# Redesigning a minibinder against a lipocalin family protein

Our target was a lipocalin family protein from Chitinophagaceae: MRSFFIVNALLLMCLFSSAQQNAFPESFVGNWKGTITWNRPTKASQQFTMRLNIQPADSGRYTWQIIYGDDQKDNRPYILMPVDTATGHWQIDERNTIVLDGHFIGNSFTSVFSVSGSTIVSKYELTAEGIQVSFTTFATKPKTSTGGTSKEIPPVDSYKVVGLQQGLLKREK

The starting minibinder was: MEEEEELLEYFIRFLKLHSRLMNIPFDEEIARSLFRQFLAEFQGAGSPEAAMAALERAADAYEDRLAERYSSYRQ

Predicted starting complex, target first:
């Protein structure tokens, strides 16, 4: 009787510990939809419908399909590939020879890349309400560099942020 | 003859790639609507820098035209 109770208490403790951990990409699996708001300092706010479909594929890979617009014509059938899952290191294959690194840290999958003088920080955060998406764009060249005046004060680069896209994607039924 | 068609194909691919990398929608109708202005600027460019500036202006115009198409969602 005591052994049965002790074993069940230990099993409940294990389940409780597992419930506090976000598993990636398993916890992100689903078909998600929401509105992305795009803000830029001198431009009117814009909104887009975004879908994100994350489903198991072969070889430990997952779909990372992004669809824009209510008519769903803008289809980006990306693939999420494992690199080093123990450290949360994955890649998004855009299937046009571009492959972008991403890292799962905490409850978020984050990717950073540069192209044509811009750097984009992409973040997908799992929340109780769905996937919070954030895309921050800044000019890759520092706007200013200050400090660097002594051994104690290192040079510090500062950047011009030029855009922010944000939205909550909810499970689509 | 085929040179203008090749430029159009390149221009459309450029805006399609731009939209993918900037995480914004691609709308081919909008992209095509911008080709004539781009072509005039590109043909008048006197340097590689001026040609690149024409592409940058086209990308900016594309983003503004998206605002016209999608901003009405909340009005």
């Amino acid at each position: 009787m005591r052994s049965f109770f002790i074993v069940n208490a230990l099993l409940l403790m294990c389940l409780f510990s597992s419930a506090q951990q976000n598993a990636f990409p398993e916890s992100f699996v689903g078909n998600w939809k929401g509105t992305i708001t795009w803000n830029r300092p001198t431009k009117a706010s814009q909104q887009f419908t975004m879908r994100l479909n994350i489903q198991p594929a072969d070889s430990g890979r997952y779909t990372w399909q992004i669809i824009y617009g209510d008519d769903q014509k803008d289809n980006r059938p990306y693939i999420l590939m494992p690199v080093d899952t123990a450290t949360g290191h994955w890649q998004i294959d855009e299937r046009n020879t571009i492959v972008l690194d991403g890292h799962f840290i905490g409850n978020s999958f984050t990717s950073v890349f540069s192209v044509s003088g811009s750097t984009i920080v992409s973040k997908y955060e799992l929340t109780a309400e769905g996937i919070q998406v954030s895309f921050t764009t800044f000019a890759t060249k520092p706007k200013t560099s200050t400090g660097g005046t002594s051994k104690e004060i290192p040079p510090v680069d500062s950047y011009k942020v030029v855009g922010l896209q944000q939205g909550l994607l909810k499970r689509e039924k | 003859m085929e040179e203008e068609e090749e430029l159009l194909e390149y221009f459309i691919r450029f805006l399609k790639l731009h939209s993918r990398l900037m995480n914004i929608p691609f709308d081919e109708e909008i992209a095509r609507s911008l080709f004539r202005q781009f072509l005039a600027e590109f043909q008048g460019a006197g340097s590689p820098e001026a040609a690149m500036a024409a592409l940058e202006r086209a990308a900016d115009a594309y983003e503004d035209r998206l605002a016209e198409r999608y901003s009405s969602y909340r009005q």

Every structure and binding effect described here was computed rather than measured.

## Design 1: L17Y, F26Y, L66M

With L17Y, F26Y and L66M, the modelled interface deteriorated, so the starting sequence remained the incumbent. In binder helix 1, Y17 settled against target N96, while the loop's residue 26 kept its backbone hydrogen bond to target D74. In helix 3, residue 66 grazed target W38 instead of Q46. These shifts did not explain the loss.

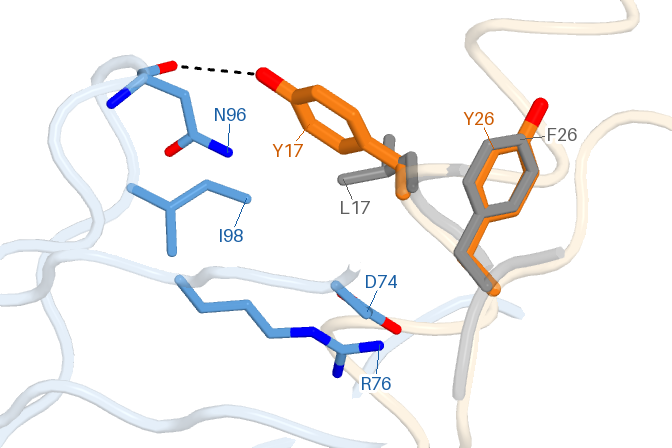
F26Y and L17Y, old side chains in gray and new in orange, with target D74, R76, N96 and I98 in blue. The close-ups each come from a single predicted structure, whose polar contacts are dashed; the text counts only contacts that most of the models share.

## Design 2: F26Y, E63Y, L66E

Combining F26Y, E63Y and L66E underperformed in silico, and the binder could not be placed reliably. Tyrosine lacked the charge for E63's salt bridge to target R40, but no single substitution could be blamed.

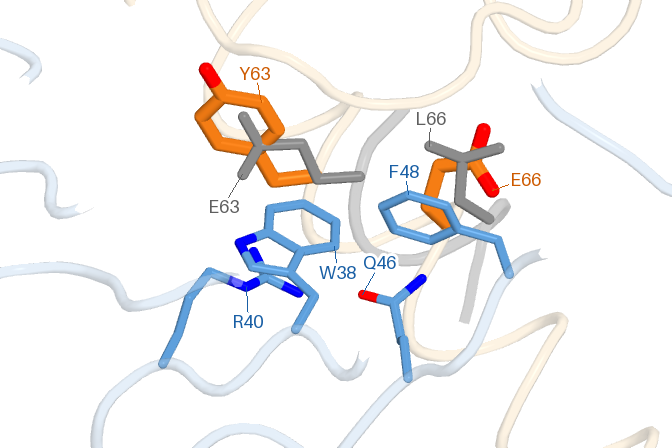
E63Y and L66E with target W38, R40, Q46 and F48.

## Design 3: L17D, R20P, M22Q

Next came L17D, R20P and M22Q in helix 1, and the modelled interface deteriorated sharply, leaving no dependable binding geometry. L17 had brushed target I98, and M22 had rested on target I120. Proline, lacking a backbone NH, may have disrupted the helix presenting them.

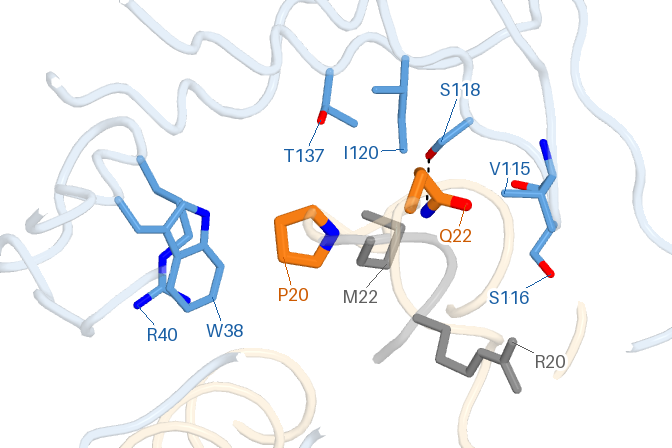
M22Q and R20P with target V115, S118, I120 and T137.

## Design 4: I24Y, P25L, A67T

The set I24Y, P25L and A67T underperformed badly in silico, with the binder's placement uncertain. In the incumbent's loop, I24 lay against target W38, and P25 against target F48 and Y68. Added bulk and the loss of proline's rigidity may have spoiled that fit.

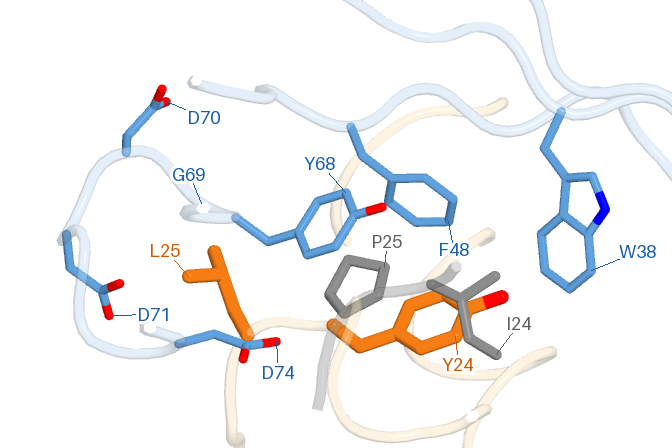
I24Y and P25L, overlaid on the earlier design's pose, with target W38, F48 and Y68.

## Design 5: M22H

With M22H alone, the modelled interface improved, giving us a new incumbent. At the end of helix 1, histidine kept the backbone hydrogen bond to target Q165 but gave up methionine's packing against target I120. The contacts therefore offered no explanation for the gain.

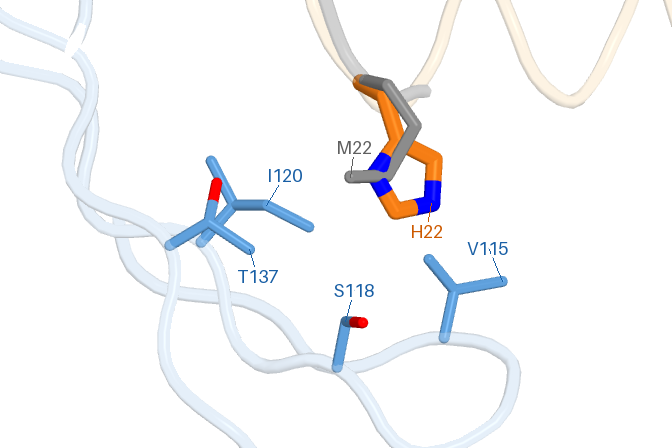
M22H with target V115, S118, I120 and T137.

## Design 6: E63D

E63D left the modelled interface about level and was not adopted. The shorter acid still met target W38 but no longer formed the salt bridge to target R40.

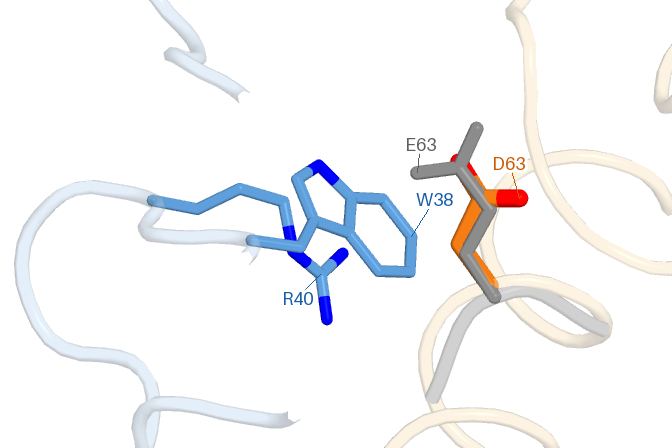
E63D with target W38 and R40.

## Design 7: E63Q

E63Q roughly matched the incumbent in silico, so E63 stayed. The neutral amide also held target W38 without the bridge to R40. Taken together, these two designs suggested that the charge pair contributed little.

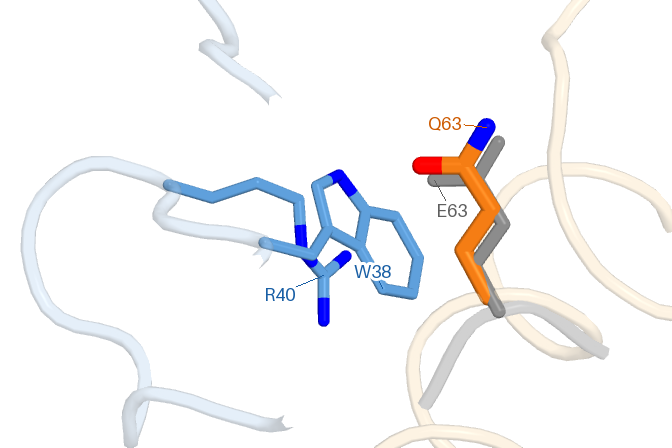
E63Q with target W38 and R40.

## Design 8: R20H, L21I, H22M

With R20H, L21I and the reversion H22M, the modelled interface deteriorated greatly. L21 had nestled among target I98, F113 and V115, whereas isoleucine, branching nearer the backbone, reached only V115. H20 lost arginine's hydrogen bond to the target's E94 backbone. Poorer hydrophobic packing was a plausible cause, alongside undoing the gain at position 22.

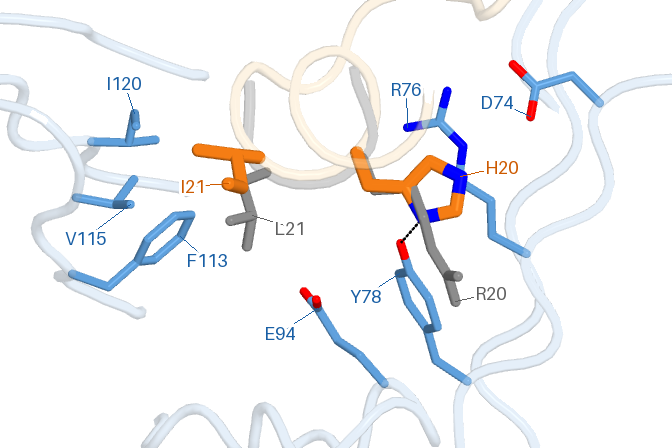
L21I and R20H with target R76, Y78, E94, F113 and V115.

## Design 9: F26Y, E63L, A67W

The design carrying F26Y, E63L and A67W underperformed in silico. Where alanine had only skimmed the target, W67 spread across target W38, N39, R40, K43, A44 and Q46. L63 kept target W38 without the salt bridge, and binder L17, L66 and S71 gained contacts. A more extensive interface did not mean better predicted binding, and the reason remained unclear.

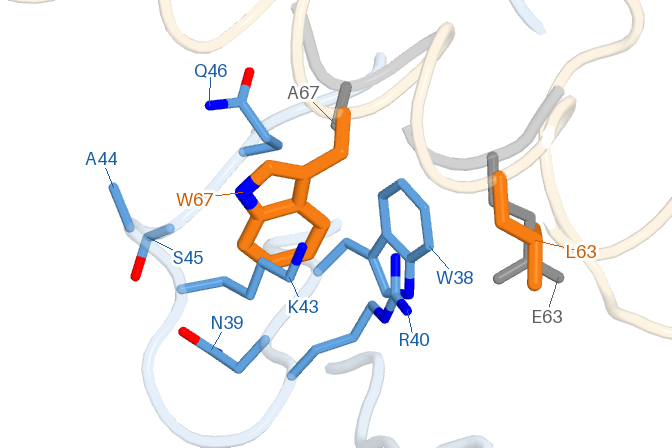
A67W and E63L with target W38, R40, K43 and Q46.

## Design 10: N23G

After the loop substitution N23G, the modelled interface deteriorated. Glycine kept the backbone hydrogen bond to target Y68 and added one to Q165, but lost asparagine's contact with target F135. That loss, or a floppier loop, may have outweighed new packing by binder L17 and L66.

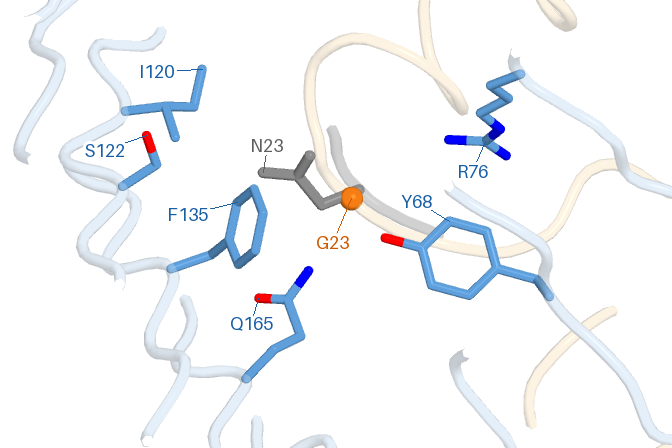
N23G with target Y68, F135 and Q165.

## Design 11: R20H, I24L, S71A

Together, R20H, I24L and S71A outperformed the incumbent in silico, and all were carried forward. L24 reached target F48 as well as W38, A71 made a backbone hydrogen bond to target Q46, and binder L66 settled onto target W38. H20 stayed against target R76 without arginine's hydrogen bonds to target Y78 and E94. Those bonds seemed dispensable here, although no substitution could be credited alone.

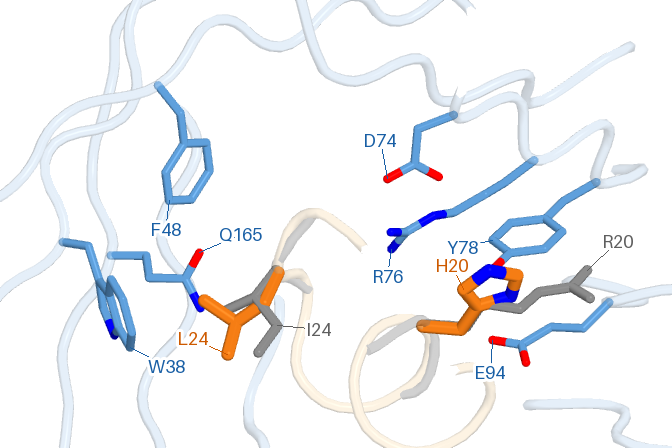
I24L and R20H with target W38, F48, R76, Y78 and E94.

## Design 12: L17F, L21Y, L66M

L17F, L21Y and L66M made the modelled interface deteriorate severely, and no trustworthy arrangement emerged. Leucines 17 and 21 had both faced target I98, so aromatic rings at both positions may have crowded that patch. The part played by replacing L66, against target W38, was unresolved.

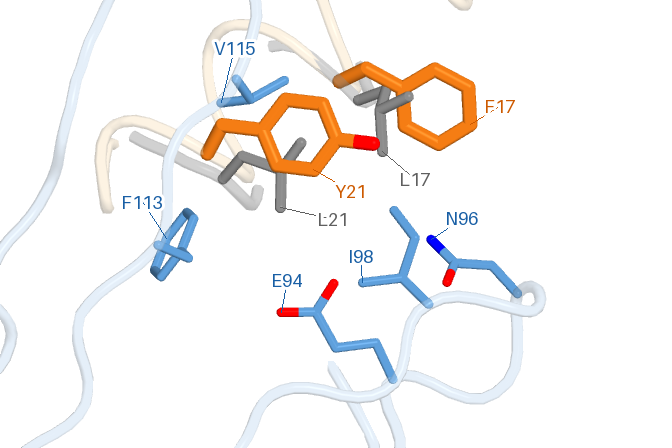
L21Y and L17F with target N96, I98, F113 and V115.

## Design 13: L21Y, D64E, A67S

When L21Y came with D64E and A67S, the design underperformed in silico. Y21 retained target I98, F113 and V115, and E64 retained the salt bridges to target R40 and K43. Residue 67 switched from target Q46 to W38. With so much preserved, the contacts did not account for the decline.

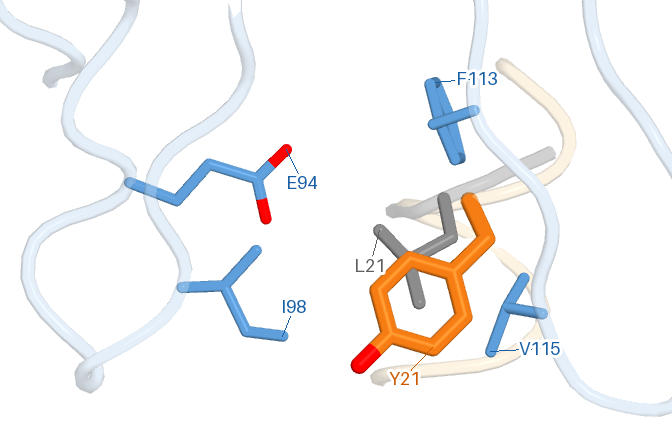
L21Y with target I98, F113 and V115.

## Design 14: P25K, D64Q, A71E

With P25K, D64Q and A71E, the modelled interface deteriorated steeply. K25 still met target F48 and Y68, and E71 added target A44, but binder L24 lost its hold on F48. Q64 traded the salt bridges to target R40 and K43 for a hydrogen bond to K43. A looser loop and poorer charge pairing could both have contributed.

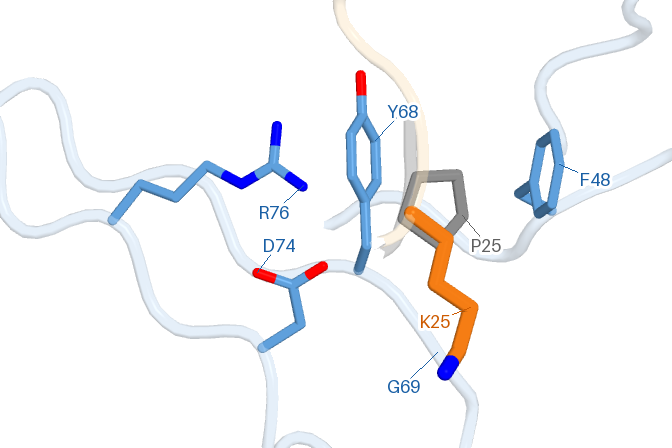
P25K with target F48, Y68 and G69.

## Design 15: S19P, L24Y, E63I

The combination S19P, L24Y and E63I underperformed by a wide margin in silico and yielded no reliable complex. The backbones of S19 and L24 had both bonded to target R76. A helical proline, or a bulky tyrosine as in design 4, may have disturbed that geometry.

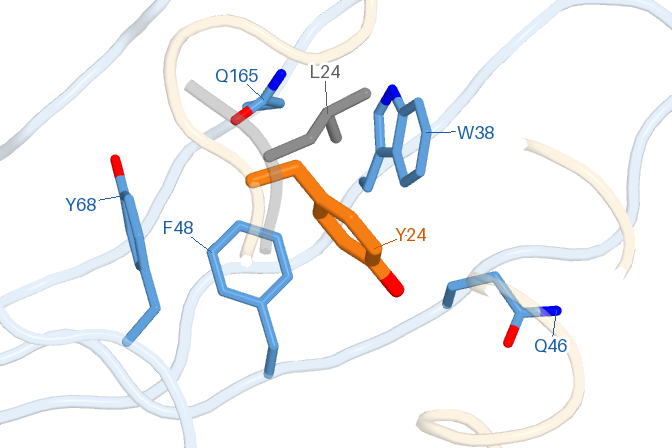
L24Y with target W38, F48 and Y68.

## Design 16: S19A

S19A left the modelled interface essentially unchanged, and the incumbent stood. The hydrogen bond to target R76 came from the backbone and survived, suggesting that serine's hydroxyl was unnecessary.

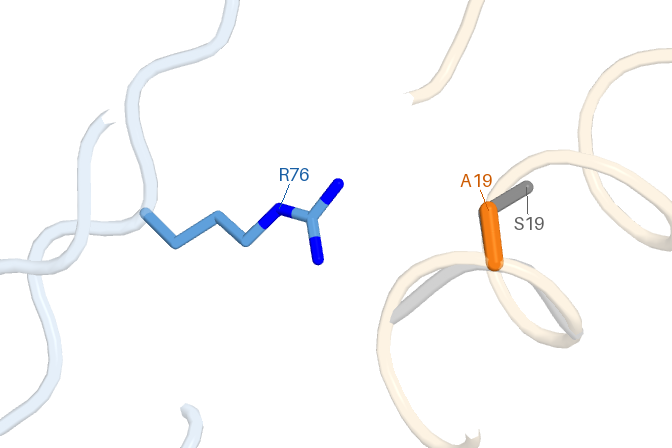
S19A with target R76.

## Design 17: H20V, L24Q, L66W

Bringing in H20V, L24Q and L66W gave a design that greatly underperformed in silico. V20 kept target R76, but polar Q24 lost target F48. Residue 66 moved from target W38 onto F48, while binder Y70 lost F48 and A71 lost its bond to target Q46. The large tryptophan may have displaced its neighbours.

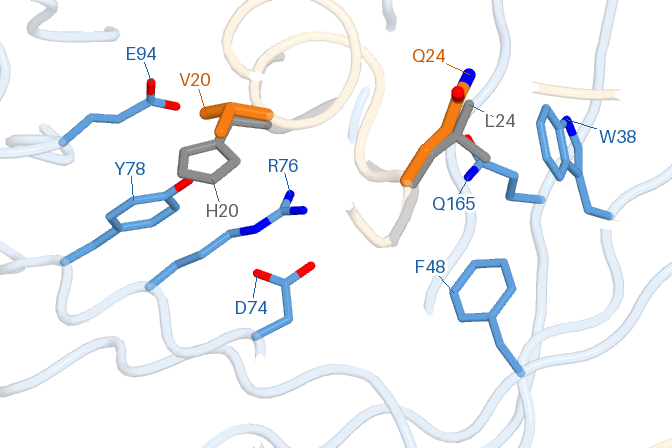
L24Q and H20V with target W38, F48 and R76.

## Design 18: L24I, L55F, Y70L

With L24I, L55F and Y70L, the modelled interface improved, and this design became the incumbent. In helix 3, Y70 had rested on target F48, whereas L70 engaged target W38, Q46 and F48. The restored I24 relinquished F48, and F55 made no lasting target contact. Leucine 70 may have fitted the aromatic patch better, though its effect was not isolated.

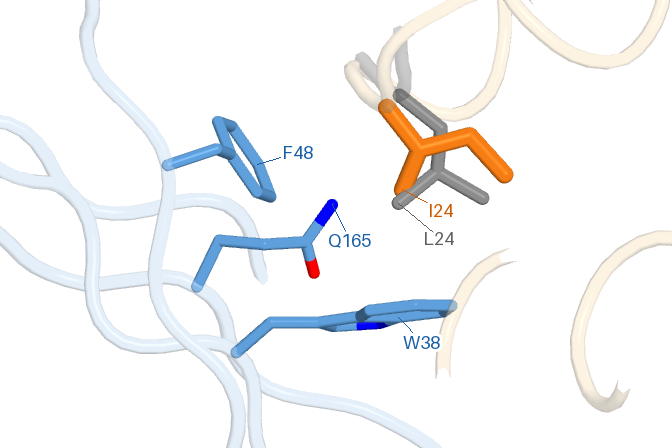
L24I with target W38, F48 and Q165.

## What the predictions favored

The best overall was design 18: MEEEEELLEYFIRFLKLHSHLHNIPFDEEIARSLFRQFLAEFQGAGSPEAAMAAFERAADAYEDRLAERLASYRQ

Carrying R20H, M22H, L55F, Y70L and S71A, it far outperformed the start in silico, with a confidently predicted interface.

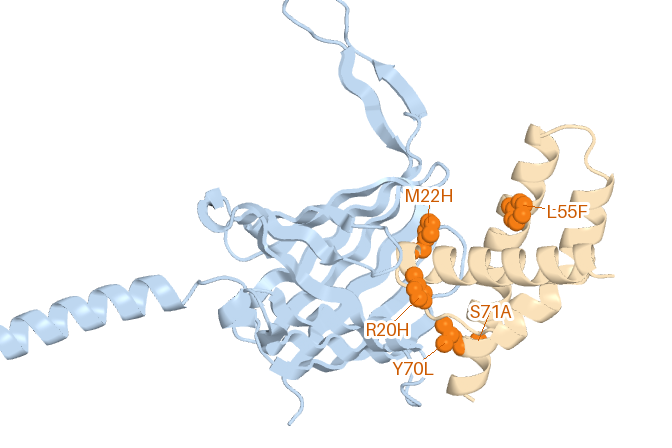
The final complex, target pale blue and binder pale orange, with side chains that differ from the start as orange spheres.

So what did this target want? The predictions favored a binder whose first helix and following loop offered backbone hydrogen bonds to target D74, R76 and Q165. They favored leucine at 21 against target I98, F113 and V115, isoleucine or leucine at 24 against target W38, and proline at 25 against target F48 and Y68. Single substitutions gave the firmest preferences: histidine over methionine at 22, and asparagine over glycine at 23.

On helix 3, they favored leucines at 66 and 70 around target W38 and F48, and an acid at 64 facing target R40 and K43. The charge at 63, like the hydroxyl at 19, appeared optional.

The choices to avoid, inferred only from combined substitutions, were prolines in helix 1, glutamine at 24, and large aromatics at 17, 21, 24, 66 or 67. Overall, the predictions favored a well-ordered loop and medium-sized aliphatic side chains against the target's hydrophobic patches.